# Mutating a minibinder against an ArpU family transcriptional regulator

The target is an ArpU family transcriptional regulator from Bacillales.

Target sequence: MMALELDKGEQLELFPSASKEDIQEAKKRLNQYHKCQAVIAEFERRGLETLSIQQSAVYDQLKNRALDLSSAINLIIDVEVKEIIKYRYVEGNKHAVTVDHFAEMMDDRTVERKLQKGIESVAESLKIMTVK

Starting minibinder: QSDKTERMARRLFTMLDAFERASGLSEEQLRQAYEYAITYFIVFFDDDDDDDDDEDIIEFFIYLYLFLLKFISKQ

The predicted pose of the binder on its target:
């Protein structure tokens, strides 16, 4: 058993922890998620039956790209962390808006710490589910 | 904010509709153009910026259009 209370943040679990690069990639994908969903929503607003073959191929690619990320978000165990991540990245609220929204329940530093924990959880889940 | 992002996605599609009608591209070239334009939007459009200057928005779409022409011309 290898619990991660080590000074350097090392994990001693069966799965290696997300690297700094994994976390940065997860944050990038989370920042892109709302824009990706906006494009998906526009395809769907037009009606999928109206899409050309070219548009349908792009739509399918976007839906597939989004699936792993949405699954990773849903795998977040801590309910408060999951809700904060969803508010920030799924509902597309800016950082300051997100912090203010949760400020009645917890202080700003706690919201920011839970955001970071959520990003780390997503990075670990993506690493397990995909080659990214 | 999220409403801004949805409005810009609609403008993206309006531009792509116009590009498709004007271009005469093959089906594969059109697919590539959609992929590039949508990727460009997803990667480069800054929806976290509260300053929605009309000039910044116009500049974004001008650069996107030039980007499409460059990628297609390299086919």
């Amino acid at each position: 058993m290898m619990a991660l209370e080590l000074d350097k943040g090392e994990q001693l679990e069966l799965f290696p922890s997300a690297s700094k690069e994994d976390i940065q990639e997860a944050k990038k994908r989370l920042n892109q998620y709302h824009k990706c969903q906006a494009v998906i929503a526009e395809f769907e607003r037009r009606g999928l039956e109206t899409l050309s073959i070219q548009q349908s191929a792009v739509y399918d690619q976007l839906k597939n790209r989004a699936l792993d990320l949405s699954s990773a978000i849903n795998l977040i165990i801590d309910v408060e962390v999951k809700e904060i991540i969803k508010y920030r990245y799924v509902e597309g609220n800016k950082h300051a808006v997100t912090v203010d929204h949760f400020a009645e329940m917890m202080d700003d530093r706690t919201v920011e710490r839970k955001l970071q924990k959520g990003i780390e959880s997503v990075a670990e889940s993506l690493k397990i589910m995909t080659v990214k | 904010q999220s409403d801004k992002t949805e409005r810009m996605a609609r403008r993206l599609f309006t531009m792509l509709d116009a590009f498709e009608r004007a271009s005469g591209l093959s089906e594969e070239q059109l697919r590539q153009a959609y992929e590039y334009a949508i990727t460009y939007f997803i990667v480069f459009f800054d929806d976290d910026d509260d300053d929605d200057d009309d000039e910044d928005i116009i500049e974004f779409f001008i650069y996107l259009y030039l980007f499409l022409l460059k990628f297609i011309s390299k086919q």

Every structure and outcome here is a computational prediction, untested by experiment.

Mutant 1. The starting design, our first baseline, receives F13→Q, E27→L, Y34→N and F41→I. F13 rests against target V39, E42, F43 and R46, E27 touches target Q54, Y34 hydrogen-bonds to target Q55, and F41 meets target V39. For predicted binding, the set is very harmful. No reliable complex emerges, perhaps because so much aromatic surface disappears at once.

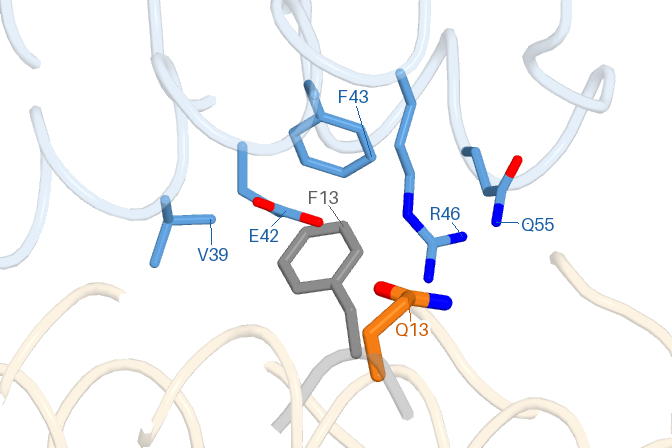
F13→Q overlaid on the baseline pose near target V39, E42, F43 and R46, with the old side chain gray, the new one orange and target residues blue. These views use one predicted model apiece and draw its polar contacts as dashes; only those that persist from model to model count as bonds in the text.

Mutant 2. The mutations are T5→E, E20→V and I38→L. T5 lies against target H34, K35 and A38, E20 has no steady partner, and I38 contacts target V39, F43 and L62. Swapped into the baseline, they severely impair predicted binding. Without a trustworthy pose, even the conservative I38→L cannot be judged separately.

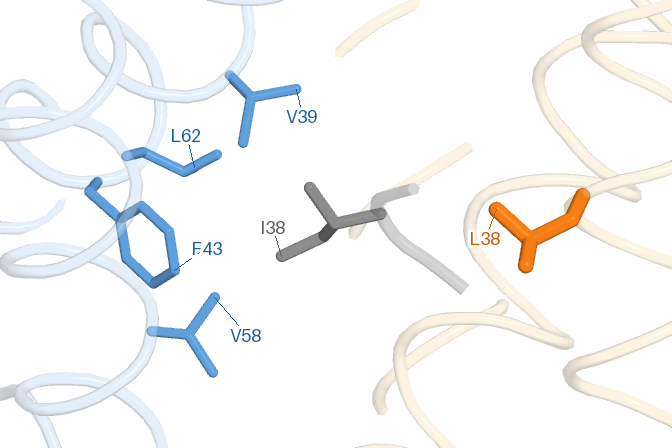
I38→L overlaid on the baseline pose, beside target V39, F43, V58 and L62.

Mutant 3. Here E27→I and E35→Q accompany I38→T. E27 touches target Q54, E35 grazes target V58 and Q61, and I38 occupies its hydrophobic patch. Put simply, the binder is predicted to stick far less tightly. Its placement is uncertain, but threonine's smaller, polar side chain plausibly suits that patch poorly.

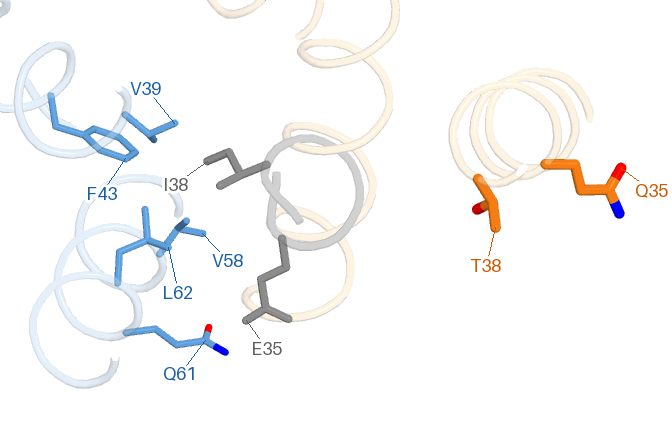
I38→T and E35→Q overlaid on the baseline pose, near target V39, F43, V58, Q61 and L62.

Mutant 4. This combines F13→V, I38→L and I42→L. F13 and I38 both contact target V39 and F43, while I42 sits against target Q32, K35 and C36. Bottom line: greatly improved predicted binding, and a new baseline. V13 retains target E42, F43 and R46, L38 meets target V39 and V58, and L42 keeps its partners. Binder T14, D17 and E20 gain hydrogen bonds to target R46, Q55 and S52 respectively, although some contacts elsewhere fade. A smaller residue 13 may let helix 1 settle differently, but no mutation is tested alone. Since I38→L also appeared in mutant 2, its companions evidently matter.

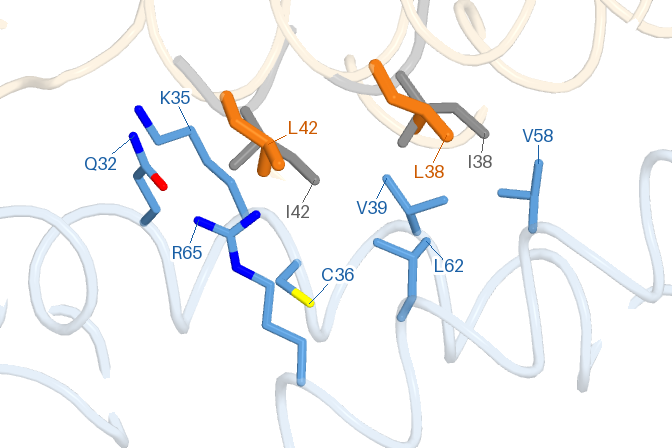
I42→L and I38→L beside target Q32, K35, C36, V39, V58 and L62.

Mutant 5. The baseline receives E20→D, E27→W, R31→K and F41→K. E20 hydrogen-bonds to target S52, E27 and R31 brush target Q54, and F41 leans on target K35 and V39. The verdict is sharply reduced predicted binding, with no dependable pose. Aspartate may fall short of target S52, and lysine would put positive charge beside target K35.

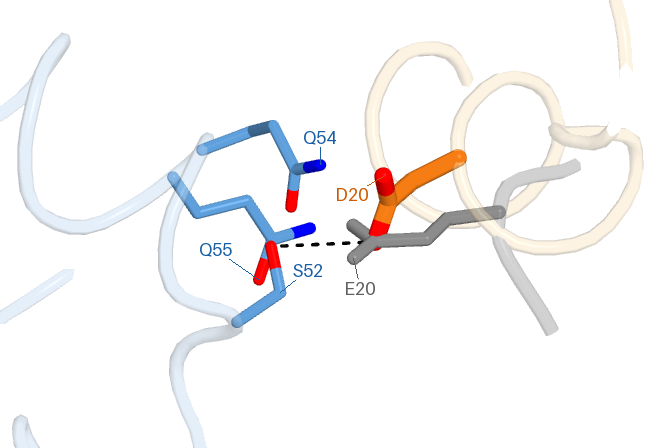
E20→D near target S52, Q54 and Q55.

Mutant 6. Next come S2→R, R10→N and Y34→Q. S2 skims target H34 and E91, R10 forms a salt bridge with target E42, and Y34, in helix 2, lies along target Q54, Q55 and V58. For modelled binding, the combination is very damaging. N10 trades the bridge for a hydrogen bond, Q34 retains only target Q54, and binder L38 shifts from target V39 and V58 to L62. Losing both the charge pair and the ring probably loosens the fit.

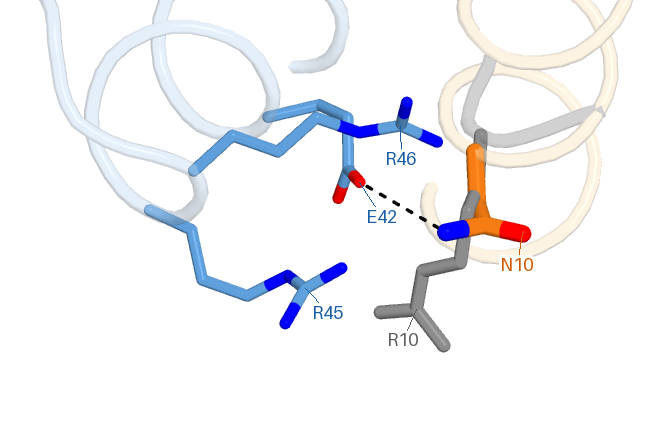
R10→N beside target E42, R45 and R46.

Mutant 7. The mutations are E6→L, V13→H and L30→S. E6 grazes target A38, V13 nestles against target E42, F43 and R46, and L30 touches target Q54. In the baseline, these changes badly impair predicted binding. No clear pose results. Histidine may crowd valine's site, while serine gives up leucine's nonpolar surface.

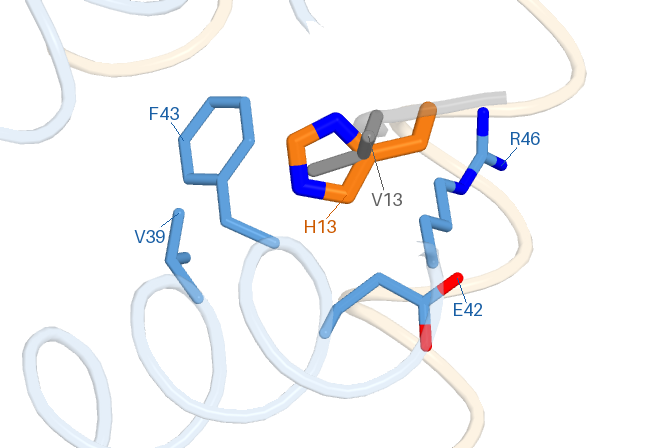
V13→H among target V39, E42, F43 and R46.

Mutant 8. This carries S2→L, A9→Q, L12→M and L42→F. S2 and L12 hardly meet the target, A9 lies against target A38 and V39, and L42 against target Q32, K35 and C36. Put simply, the binder is expected to hold on much less tightly. The complex is unresolved, so crowding by larger residues at 9 and 42 is only a guess.

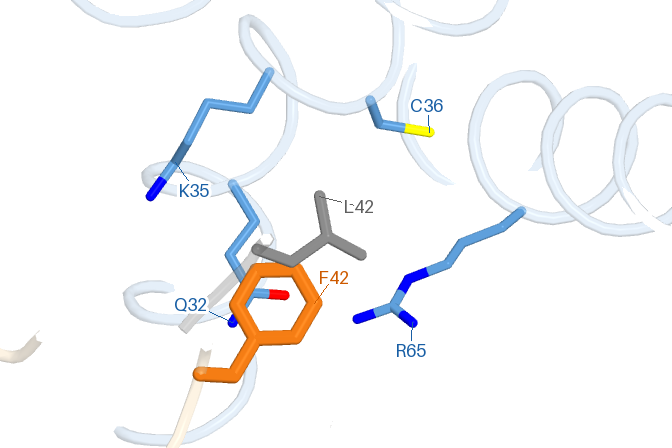
L42→F overlaid on the baseline pose, near target Q32, K35, C36 and R65.

Mutant 9. We examine Y34→M, Y40→D, F45→I and L69→I. Y34 hydrogen-bonds to target Q55, the loop residue F45 contacts target K35, and Y40 and L69 lack steady target partners. Bottom line: much poorer predicted binding. I45 preserves its contacts, but M34 loses that hydrogen bond and target V58, and binder D17 loses its salt bridge to target R46. Tyrosine's ring and hydroxyl may both matter, though the other mutations could disturb the binder's fold.

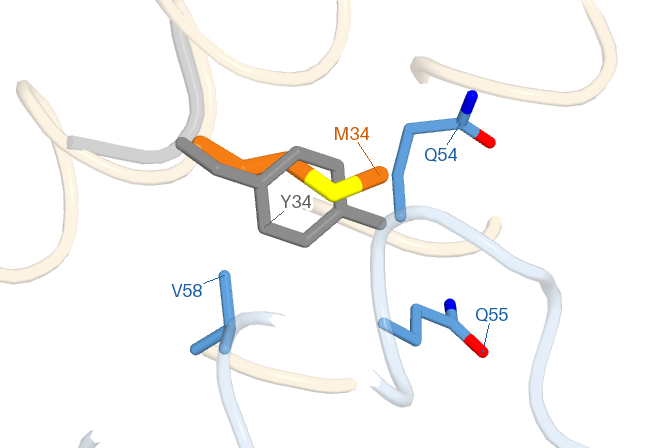
Y34→M beside target Q54, Q55 and V58.

Mutant 10. R10→Q, L12→P and V13→R all fall in helix 1. R10 pairs with target E42, L12 brushes target V39, and V13 touches target E42, F43 and R46. The verdict is a steep fall in predicted binding, without a credible pose. Proline tends to break helices, and R13 could repel target R46.

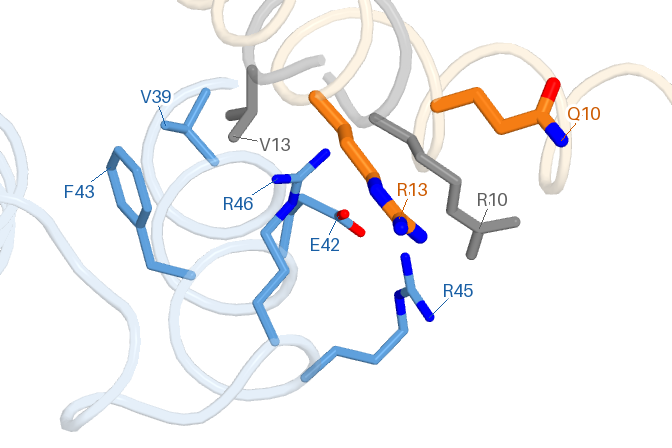
V13→R and R10→Q overlaid on the baseline pose, near target E42, F43, R45 and R46.

Mutant 11. The mutations are T5→F, R10→E and Y34→F. T5 contacts target H34 and K35, R10 sits between target E42 and R45, and Y34 hydrogen-bonds to target Q55. For predicted binding, the set is harmful. E10 bridges to target R45 but now faces like charge at target E42. F5 loses target H34, F34 loses target Q55, and binder D17's salt bridge disappears. The drop is milder than in mutants 6 and 9, possibly because a ring remains at 34.

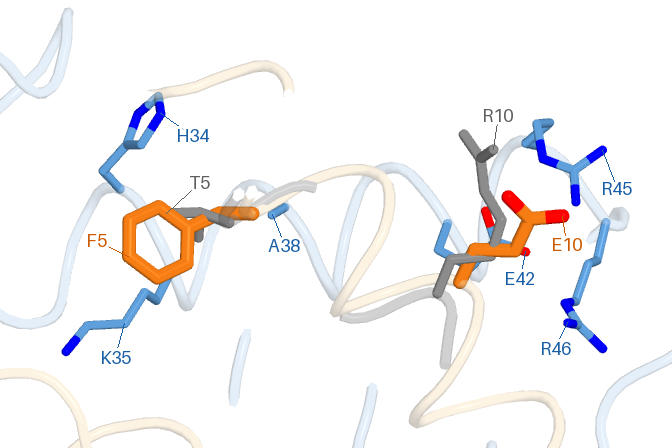
R10→E and T5→F near target H34, K35, A38, E42, R45 and R46.

Mutant 12. This combines T5→S, A9→L, V13→F and D50→Q. T5, A9 and V13 line the target helix from H34 to R46, while D50 grazes target K94. Swapped in, the mutations greatly weaken computed binding. S5 and Q50 make no steady contact, and binder R10 and T14 lose their links to target E42 and R46. Added bulk at 9 and 13 may push helix 1 away, consistent with mutant 4.

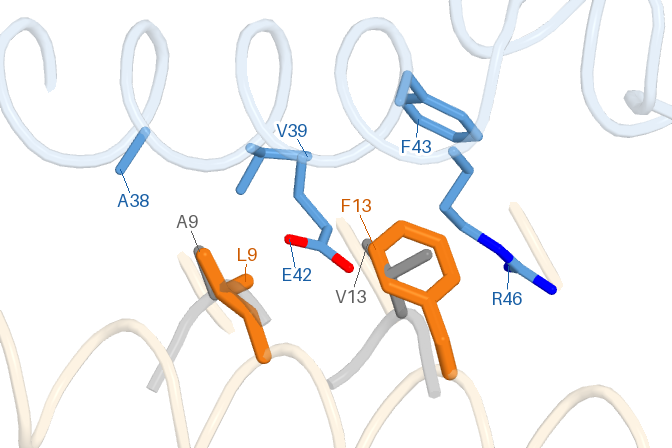
V13→F and A9→L against target A38, V39, E42, F43 and R46.

Mutant 13. Here we have R10→Q, T14→D and E20→V. R10 pairs with target E42, while T14 and E20 hydrogen-bond to target R46 and S52 respectively. Put simply, the binder should, by prediction, stick far less tightly. D14 gains a salt bridge to target R46, but Q10 loses its own and V20 has no steady partner. Those losses probably outweigh the gain.

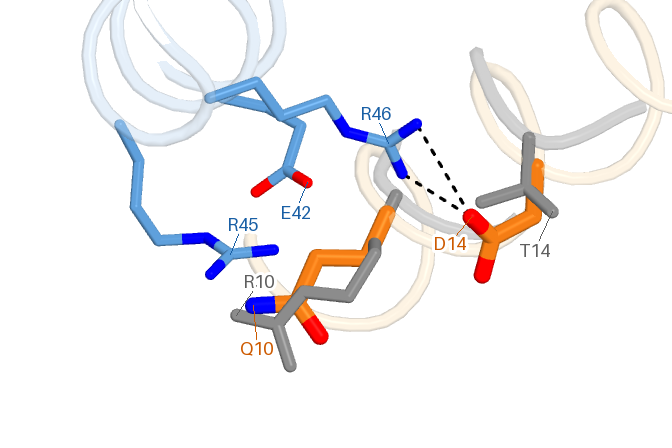
R10→Q and T14→D beside target E42, R45 and R46.

Mutant 14. The baseline receives S2→A, R31→Y and F41→E. S2 and R31 touch the target only lightly, whereas F41 covers target K35 and V39. Bottom line: far poorer predicted binding. No convincing pose appears. Glutamate might seem a good partner for target K35, but it cannot replace a ring's nonpolar contact with target V39.

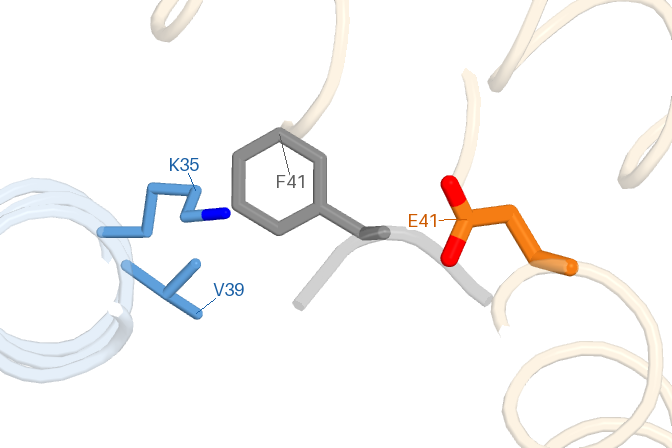
F41→E overlaid on the baseline pose, beside target K35 and V39.

Mutant 15. The mutations are D17→S, E20→R, F41→I and D50→N. D17 links to target R46 and Q55, E20 to target S52, F41 rests on target K35 and V39, and D50 skims target K94. The verdict is greatly reduced predicted binding, with the pose undetermined. Stripping acids from the binder likely weakens its attraction to this largely basic surface.

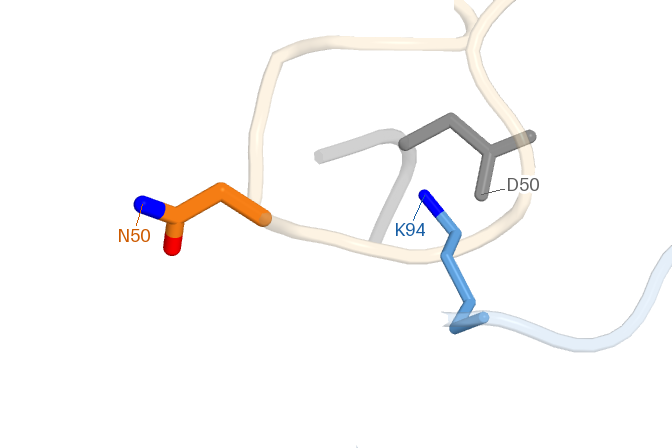
D50→N overlaid on the baseline pose, near target K94.

Mutant 16. This carries D17→T, F41→E, F45→W and D50→E. D17 bridges to target R46, F41 and F45 both touch target K35, and D50 brushes target K94. For predicted binding, the changes are very harmful. W45 keeps its contacts and T17 still hydrogen-bonds to target Q55, but the bridge is gone. E41 disengages and binder L42 loses target K35, suggesting that F41 helps seat the end of helix 2.

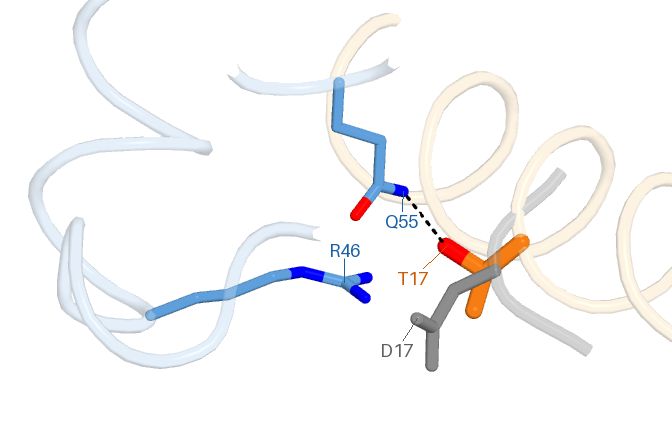
D17→T beside target R46 and Q55.

Mutant 17. We examine T14→D, M15→L, A18→K and V43→E. T14 hydrogen-bonds to target R46, M15 and A18 have no steady target partners, and V43 grazes target Q32. Swapped in, the set boosts predicted binding and becomes the baseline. D14 and E43 form salt bridges with target R46 and K28 respectively, and binder D47 gains contact with target N31. Charge complementarity is the likely reason, though L15 and K18 could help indirectly. Unlike mutant 13, this adds D14 while keeping R10 and E20.

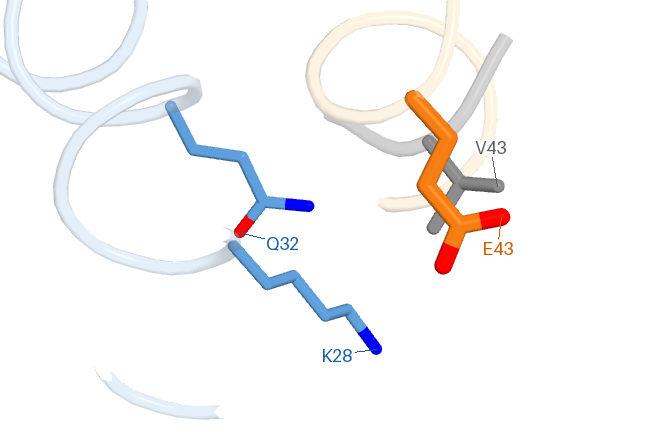
V43→E near target K28 and Q32.

Mutant 18. The mutations are A9→G, L12→I, F45→Y and D47→N. A9 contacts target A38 and V39, L12 brushes target V39, F45's backbone hydrogen-bonds to target K35, and D47 touches target N31 and pairs with target R88. Put simply, the binder is predicted to stick less tightly. Y45 keeps the backbone bond, but G9 makes only glancing contact, I12 disengages and N47 loses the salt bridge. That lost charge pair and glycine's poor helix propensity may both contribute.

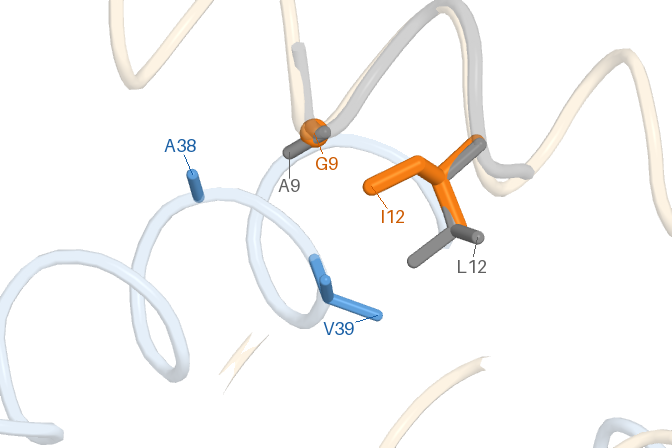
A9→G and L12→I near target A38 and V39.

The best design is mutant 17, which also carries the mutations of mutant 4. It has a confidently modelled interface and is predicted to bind far better than the start.

Final sequence: QSDKTERMARRLVDLLDKFERASGLSEEQLRQAYEYALTYFLEFFDDDDDDDDDEDIIEFFIYLYLFLLKFISKQ

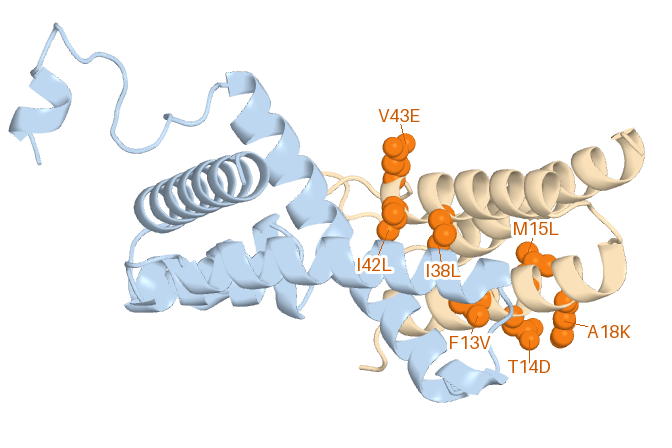
The final complex, with the target pale blue, the binder pale orange and side chains that differ from the start as orange spheres.

What does this target want? Since mutations always came in groups, each preference is an inference. The predictions favor a closely fitted nonpolar center: alanine at binder position 9 against target A38 and V39, valine at 13 against target F43, leucines at 38 and 42, and phenylalanine at 41 over target K35 and V39. Tyrosine at 34 supplies both a ring for target V58 and a hydrogen bond to target Q55.

Around that center, they favor matched charges and polar partners: binder R10 with target E42, D14 and D17 with target R46, E20 with target S52, E43 with target K28, and the acidic loop with target R88 and K94. They argue against bulk at 9 or 13, charge at 41, replacing Y34, glycine or proline within helix 1, and giving up established salt bridges.